The target is a SnoaL-like domain-containing protein from Streptomycetaceae.

Target sequence: MAENETFVRDLFRAWNDRDYDSIAGSVAPDCTLVEEGSGRTLQGPEGFTQLAKAMFDAMPDGKFTLDHLTSQGDRVVVEYTGSGTQTGDLVLHAGTVPATGQHVTVHACDIYEVRDGKIQEGRAYLDTGALMSQLGLTEELRG

Starting binder sequence: SEEEELNSPYFMFQVFIILFLAKLARAQPKGSALRKAYQKAGKKFLRNAFKRRHSPEAKRLERRLQRKLDQ

Predicted complex (target, then binder):
């Protein structure tokens, strides 16, 4: 119980430190993390590190604040806030979002299954509605 | 079905990016390099979002999003 909470706190520290080796070491080779809002998946250590690199290249001031951590057995639920300013290009599989200068704050919740000192699988839930409102896009969906 | 896929969170996220880039483009002077960059990026996301969606409803939405990018 305390071991898995410490593991997740260390993982978030590794993200904030851009410690890609520690991020990779925290993820099982066959791990799948599903972002439920988009259906996007991350596969294994390389998936996690490639996402982290893309995010911090786009948002050099990016950070994650751990808000609440709950665990039961192998399952860890982490509520967190991600923030940053997009001063660089965001390179995604579907295309590149050029630097926008926009500052964003996203509240999210991840659910991990942790065994053998590694994330074995996970799901992520981002508050995309709040993100759309911050970017002034609710009116664009209407028209 | 494609209709249900058009309402999926993944597809809505793709549409969100297209709309965002269209809005950013309109904020730039007509003919500017930055406006063209946002439009070009938006068109790439548009092609990706609709490469496997060909129903009449999908094509109607694609044309609408294309028009927003071209404003």
């Amino acid at each position: 119980m305390a071991e898995n909470e410490t593991f997740v706190r260390d993982l978030f520290r590794a993200w904030n430190d851009r410690d890609y080796d520690s991020i990779a070491g925290s993820v099982a080779p066959d791990c799948t993390l599903v972002e439920e809002g988009s259906g996007r998946t991350l596969q294994g250590p390389e998936g996690f590190t490639q996402l982290a690199k893309a995010m911090f290249d786009a948002m050099p001031d990016g950070k994650f604040t751990l808000d609440h951590l709950t665990s039961q057995g192998d399952r860890v639920v982490v509520e967190y806030t991600g923030s940053g300013t997009q001063t660089g290009d965001l390179v995604l599989h579907a295309g590149t979002v050029p630097a926008t200068g926009q500052h964003v704050t996203v509240h999210a919740c991840d659910i991990y299954e942790v065994r053998d000192g590694k994330i074995q699988e996970g799901r992520a839930y981002l508050d995309t509605g709040a993100l759309m409102s911050q970017l002034g896009l609710t009116e664009e969906l209407r028209g | 079905s494609e209709e249900e896929e058009l309402n999926s969170p993944y597809f809505m996220f793709q549409v969100f990016i297209i709309l965002f880039l269209a809005k950013l483009a309109r904020a730039q002077p007509k003919g500017s390099a930055l406006r063209k960059a946002y439009q070009k990026a938006g068109k790439k996301f548009l092609r990706n979002a609709f490469k496997r969606r060909h129903s009449p409803e999908a094509k109607r939405l694609e044309r609408r999003l294309q028009r927003k990018l071209d404003q």

All structures and effects described here are predictions from a model, and none has been checked by experiment.

Variant 1, Y10A/K44E, improves the modelled interface relative to the starting binder. Tyr10, in the binder's second helix, rests on target Ser38, whereas the small Ala10 only grazes Ser38 and Gly39. In the third helix, Glu44 lies against target Gly95 just as Lys44 does, despite the reversed charge. No new close contact explains the gain, and the two effects cannot be separated. Both edits are carried forward in the current lead.

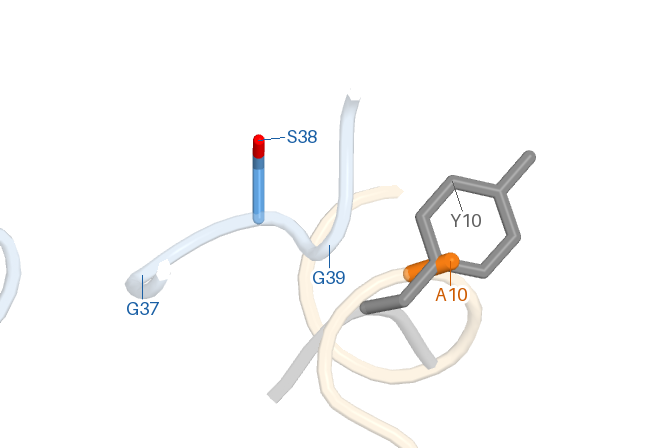
Y10A beside target Gly37, Ser38 and Gly39, with the old side chain in gray, the new one in orange and target residues in blue. Dashes in these pictures mark polar contacts in a single prediction; the description keeps to bonds found in a majority of the models.

With F45H, variant 2, the modelled interface deteriorates. Phe45, in the binder's third helix, covers target Leu92, Ala94, Gly95, Thr96 and Val97. His45 keeps only the packing against Gly95 and adds a hydrogen bond to the Thr96 backbone. That bond apparently cannot replace a larger, nonpolar ring on this mostly hydrophobic stretch.

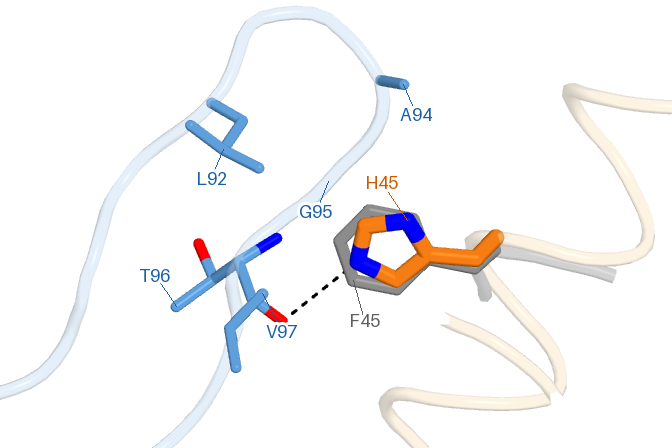
F45H with the target stretch from Leu92 to Val97.

Variant 3 combines F20T/R64Y, and the modelled interface deteriorates. Binder Phe20 spans target Thr100, Gln102, Leu135 and Leu137, of which the short Thr20 reaches only Leu135. In the fourth helix, Arg64 hydrogen-bonds to the backbone of the target's terminal Gly143, while Tyr64 finds no stable partner. Binder Leu19 also loses its packing on target Glu140 and Leu141. Either edit could account for the decline.

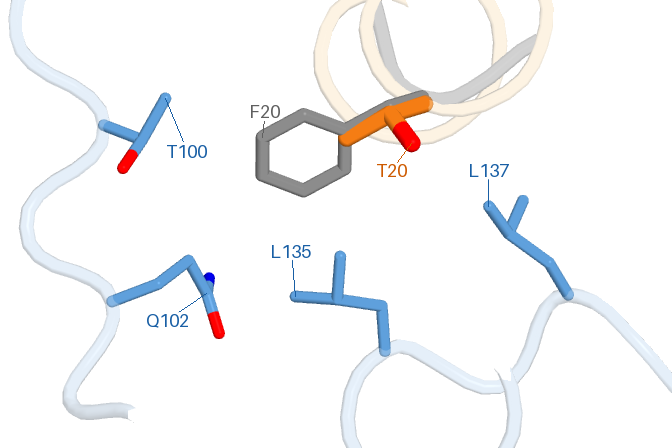
F20T with target Thr100, Gln102, Leu135 and Leu137.

The modelled interface improves in variant 4, F16M/A37K. Binder Phe16 lies against target Leu131, Met132, Leu135 and Leu137, and the flexible, still hydrophobic Met16 retains Met132 and Leu137. Ala37 scarcely reaches target Pro98, but the longer Lys37 packs against it. Binder Arg64 also gains a hydrogen bond to the backbone of target Arg142. The added packing on Pro98 is a plausible contributor, although neither edit is tested alone. Both join the current lead.

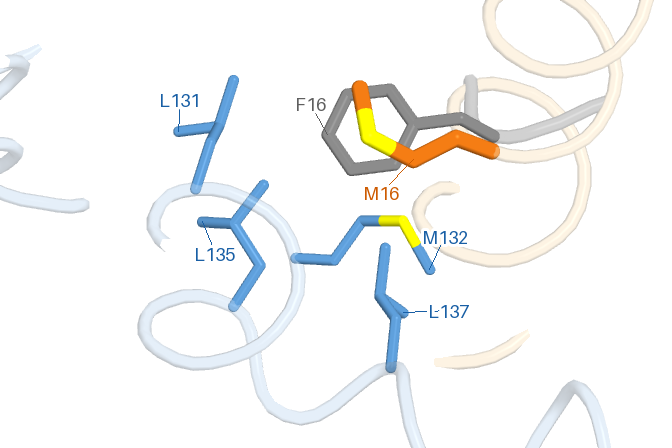
F16M with target Leu131, Met132, Leu135 and Leu137.

P9T/F13Y, variant 5, causes the modelled interface to deteriorate. Thr9 preserves the contact of binder Pro9 with target Gly37, while Tyr13 sits on Gly37 instead of on Ser38, the partner of Phe13. The bond from binder Arg64 to target Arg142 disappears. Losing proline's rigidity or shifting the ring could matter, but these small changes do not settle the cause.

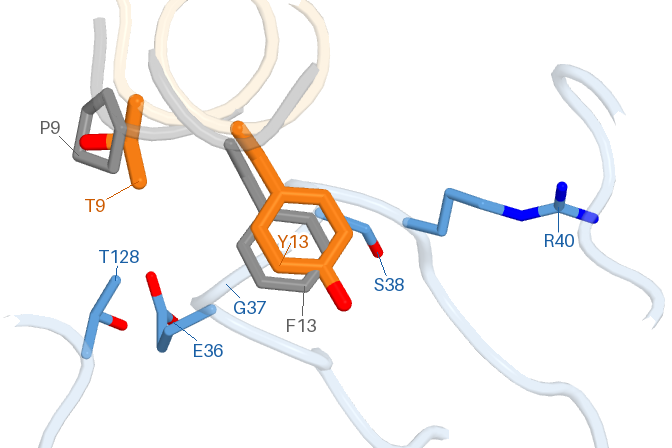
P9T and F13Y with target Glu36, Gly37, Ser38, Arg40 and Thr128.

In variant 6, M16V/F45L, the modelled interface deteriorates sharply. Val16 keeps target Met132 but loses Leu137, which binder Leu19 now contacts. Leu45 covers only target Ala94 and Gly95, giving up Leu92, Thr96 and Val97. Binder Glu44 loses target Gly95, and the Arg64 bond to target Arg142 is absent. Both replacements are hydrophobic, so reduced reach is a likelier problem than polarity.

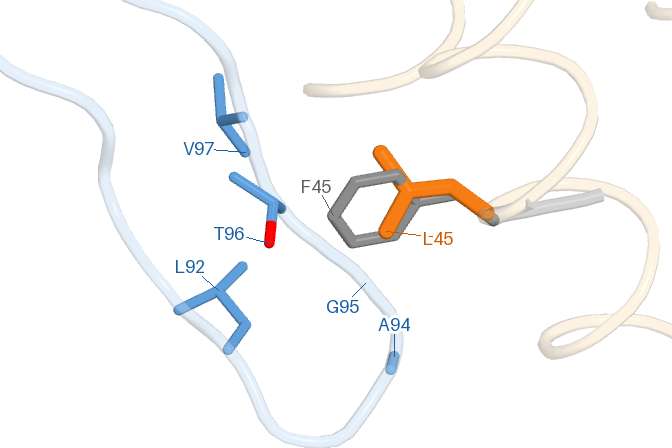
F45L with the target stretch from Leu92 to Val97.

Variant 7, P9H/F45Q, also brings a large deterioration of the modelled interface. His9 only brushes target Glu36 and Gly37, and the polar Gln45 makes marginal contact with Ala94 through Val97, where Phe45 packs closely. Binder Asn48 loses its packing on target Ala94, and Arg64 again loses its bond to target Arg142. Both edited sites loosen, so each may contribute.

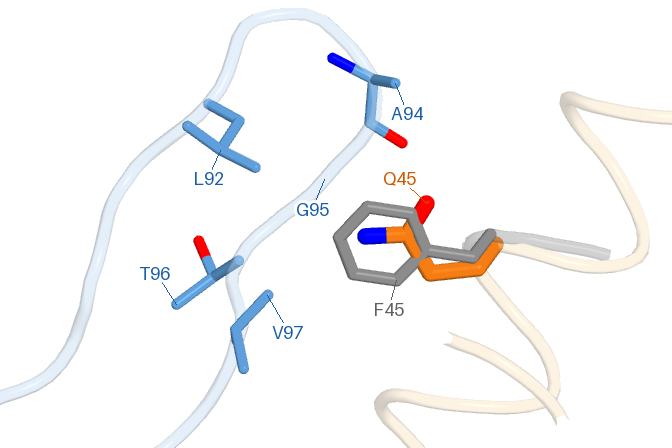
F45Q with the target stretch from Leu92 to Val97.

K23V, variant 8, leaves the modelled interface essentially unchanged, and the current lead is kept. Binder Lys23 hydrogen-bonds to the backbone of target Leu135 and Gly136. Val23 has no side-chain donor and packs on target Glu140 instead. The bond from binder Arg64 to target Arg142 is lost here too, which suggests that neither it nor the lysine's bonds are essential.

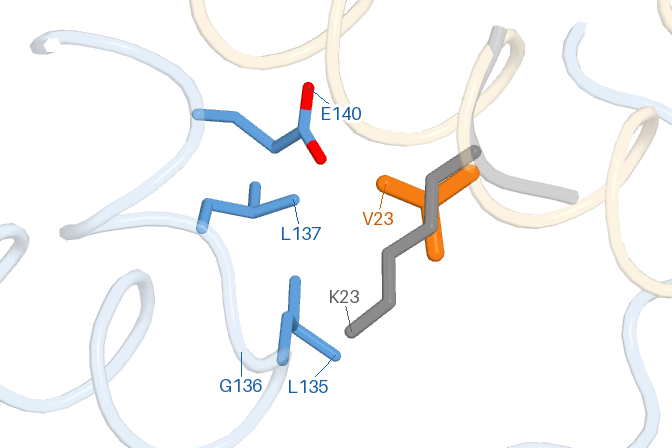
K23V with target Leu135, Gly136, Leu137 and Glu140.

The modelled interface deteriorates with P9F alone, variant 9. Binder Pro9 sits against target Gly37, yet the bulkier Phe9 only skims Glu36 and Gly37. New contacts from binder Leu6 to target Val34 and from binder Gln14 to target Ala94 do not compensate, and the Arg64 bond to target Arg142 is missing. Proline's compact, rigid ring may suit this loop better.

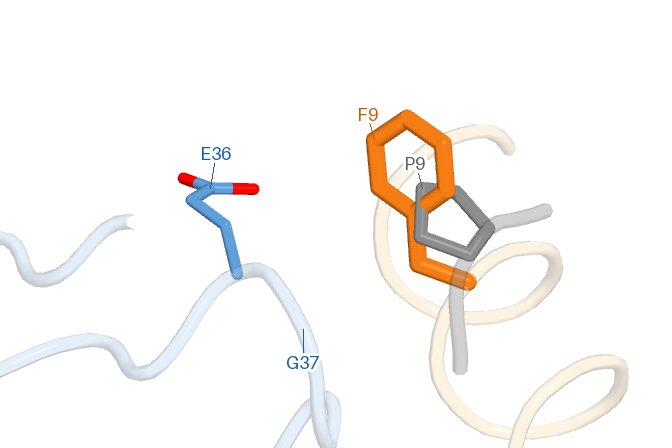
P9F with target Glu36 and Gly37.

Variant 10 carries F45Q/K68R, and the modelled interface deteriorates markedly. Arg68 preserves the salt bridge of binder Lys68 with target Glu140, adding packing and a backbone hydrogen bond there. Gln45 again makes only glancing contact with target Ala94 through Val97. Its neighbours Glu44 and Asn48 lose their packing on that stretch, and Arg64 loses its bond to target Arg142. The contacts point to F45Q as the likelier cause.

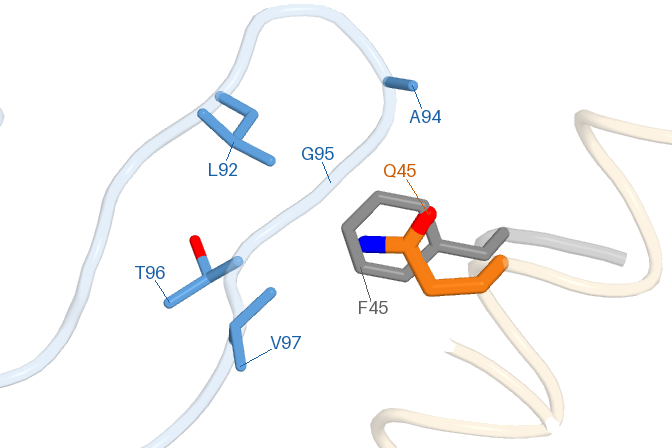
F45Q with target Leu92, Ala94, Gly95, Thr96 and Val97.

A steep deterioration of the modelled interface follows P9A/F45Y, variant 11. Ala9 has only slight contact with target Glu36 through Ser38. Tyr45 retains most of the phenylalanine's packing and hydrogen-bonds to the backbone of target Gly95, but loses Leu92. Binder Ile17 gains target Val97, while Asn48 loses its packing on target Ala94 and Arg64 its bond to target Arg142. The added hydroxyl may seat the ring less well, though P9A could share the cost.

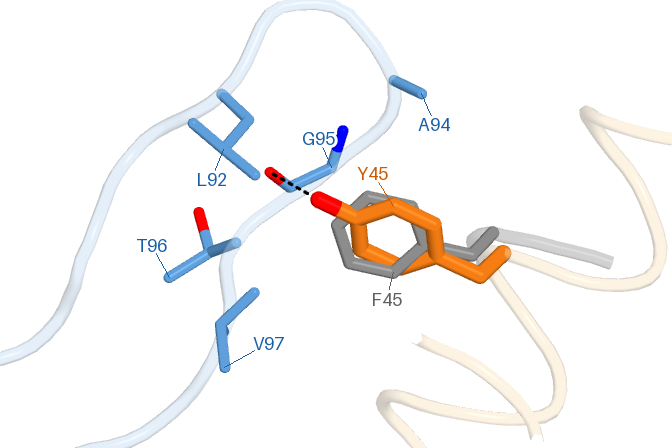
F45Y with the target stretch from Leu92 to Val97.

Under R26Y/F45V, variant 12, the modelled interface deteriorates substantially. The uncharged Tyr26 gives up the salt bridge between binder Arg26 and target Glu140 and makes no lasting contact. The small Val45 hardly reaches target Ala94 and Gly95, and binder Glu44 and Asn48 lose their hold on these residues. Binder Phe13, Gln14 and Phe20 pick up target Leu92, Ala94 and Val97, respectively, apparently without making up for the losses.

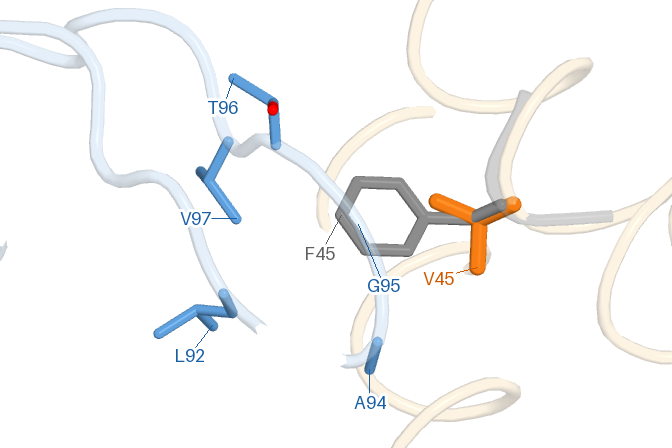
F45V with the target stretch from Leu92 to Val97.

Variant 13 is L21M/F45L, for which the modelled interface deteriorates. Met21 packs on target Val97 and Pro98, which binder Leu21 only grazes. Leu45, however, is again confined to target Ala94 and Gly95, and binder Glu44 loses Gly95. The decline is smaller than in variant 6, but the accompanying edits differ, so a benefit from Met21 remains uncertain.

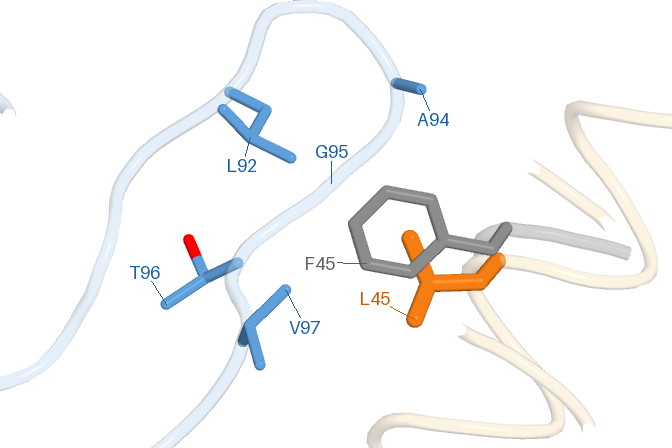
F45L with target Leu92, Ala94, Gly95, Thr96 and Val97.

The modelled interface holds about level with L19F/L24R, variant 14, and neither edit is adopted. Phe19 keeps the contact of binder Leu19 with target Leu141 but loses Glu140. Arg24 packs on target Thr100, as Leu24 does, and adds a hydrogen bond to its backbone. Binder Tyr38 also gains Thr100, while Lys23 and Arg64 lose their bonds to target Leu135 and Arg142. Gains and losses may cancel.

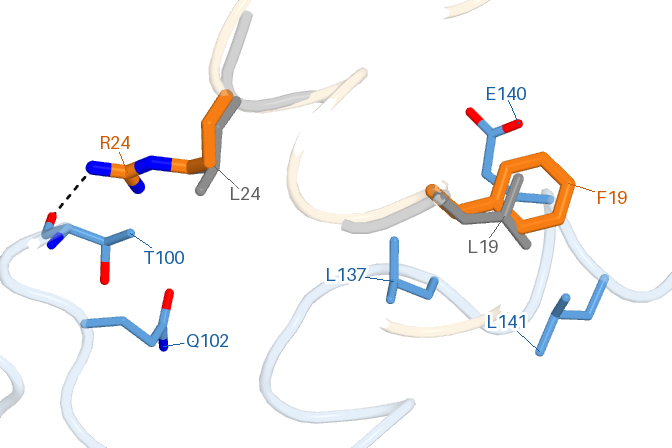
L19F and L24R with target Thr100, Gln102, Leu137, Glu140 and Leu141.

F45I on its own, variant 15, makes the modelled interface deteriorate. Of the target stretch from Leu92 to Val97 covered by Phe45, Ile45 packs only on Ala94. Hydrophobicity alone thus seems insufficient, since a branched side chain lacks the broad, flat face of the phenyl ring.

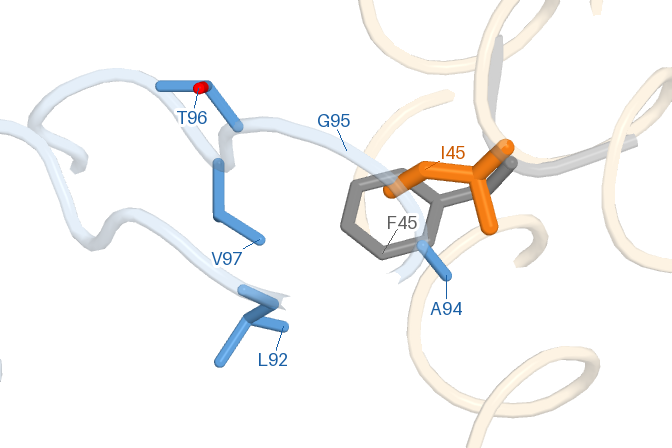
F45I with the target stretch from Leu92 to Val97.

With Y38L, variant 16, the modelled interface deteriorates severely. Tyr38, in the binder's third helix, packs on target Pro98 and hydrogen-bonds to the Ala99 backbone. Leu38 still touches Pro98 but cannot form the bond, and binder Arg64 also loses its bond to target Arg142. The tyrosine probably anchors this loop by combining a ring with a well-placed hydroxyl.

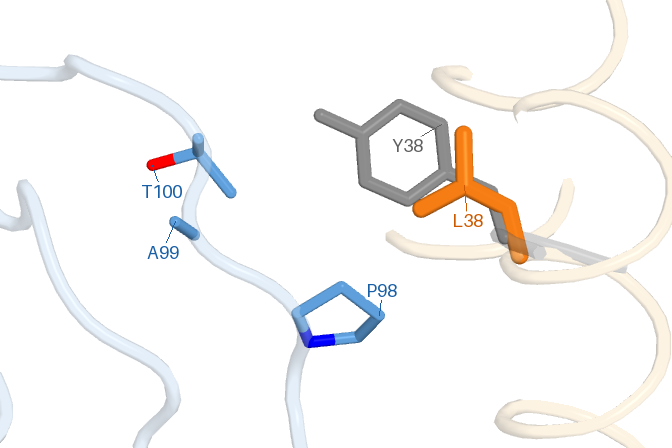
Y38L with target Pro98, Ala99 and Thr100.

Variant 17, Y38L/R64Q, also makes the modelled interface deteriorate. Leu38 again keeps target Pro98 without the bond to Ala99. The shorter, neutral Gln64 loses the arginine's bond to target Arg142 and only brushes Leu141 and Gly143. The decline is milder than with Y38L alone, a difference the contacts do not explain.

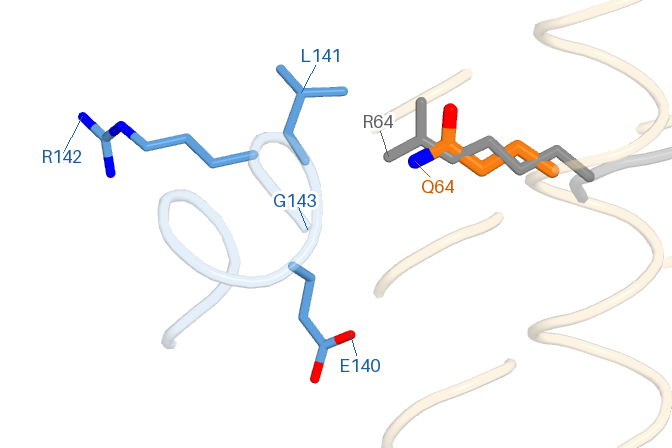
R64Q with target Glu140, Leu141, Arg142 and Gly143.

The modelled interface improves with L24Q, variant 18. Gln24 packs on target Thr100, as Leu24 does, and binder Tyr38 gains contact with Thr100, while Lys23 loses its bond to target Leu135. An amide may suit the polar surroundings of Thr100 better than leucine. The same shifts at Tyr38 and Lys23 accompany Arg24 in variant 14 without a net gain, so they are not a full explanation. L24Q enters the current lead.

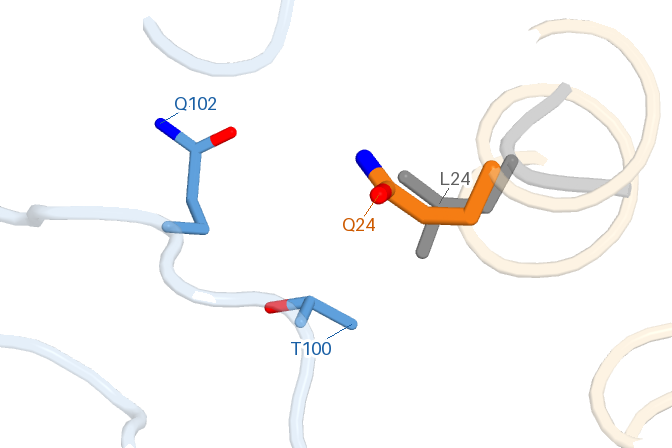
L24Q with target Thr100 and Gln102.

Q14N, variant 19, has no appreciable effect on the modelled interface and is not retained. Binder Gln14 and the shorter Asn14 both make only faint contact with target Ala94, consistent with a peripheral position.

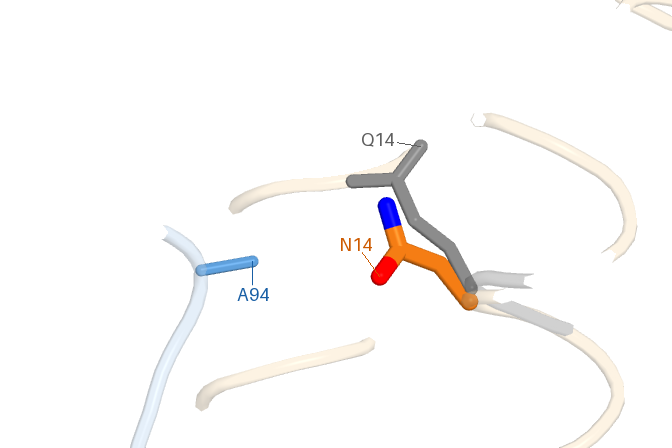
Q14N with target Ala94.

The best design overall is variant 18, which carries Y10A/F16M/L24Q/A37K/K44E. Its modelled interface is much improved over the start and is predicted with confidence.

Final binder sequence: SEEEELNSPAFMFQVMIILFLAKQARAQPKGSALRKKYQKAGKEFLRNAFKRRHSPEAKRLERRLQRKLDQ

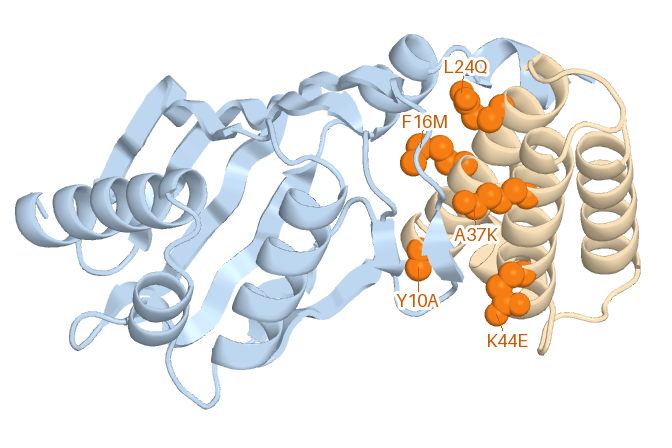
The final complex, with the target in pale blue, the binder in pale orange and side chains that differ from the start as orange spheres.

The predictions favor a binder with two aromatic anchors in its third helix: Phe45 across the target stretch from Leu92 to Val97, and Tyr38 on target Pro98 and Thr100 with a hydrogen bond to the Ala99 backbone. In the second helix, they favor sizeable hydrophobic side chains, with Met16 against target Leu131 and Met132, Phe20 reaching target Leu135 and Leu137, and Leu19 on target Leu141, although the evidence here comes from paired edits. Compact Pro9 is preferred near target Gly37, and polar Gln24 beside target Thr100. The best design also keeps Lys37 on target Pro98, Arg64 at the target's C-terminus, and the positive Arg26 and Lys68 paired with target Glu140, none of them tested singly.

Binder positions 14 and 23 appear tolerant of the changes tried. The predictions argue against replacing Phe45 with aliphatic or more polar residues, exchanging Tyr38 for leucine, or putting a bulky ring at position 9. Less certainly, they argue against shortening the side chains at positions 16 and 20 or removing the charge at position 26.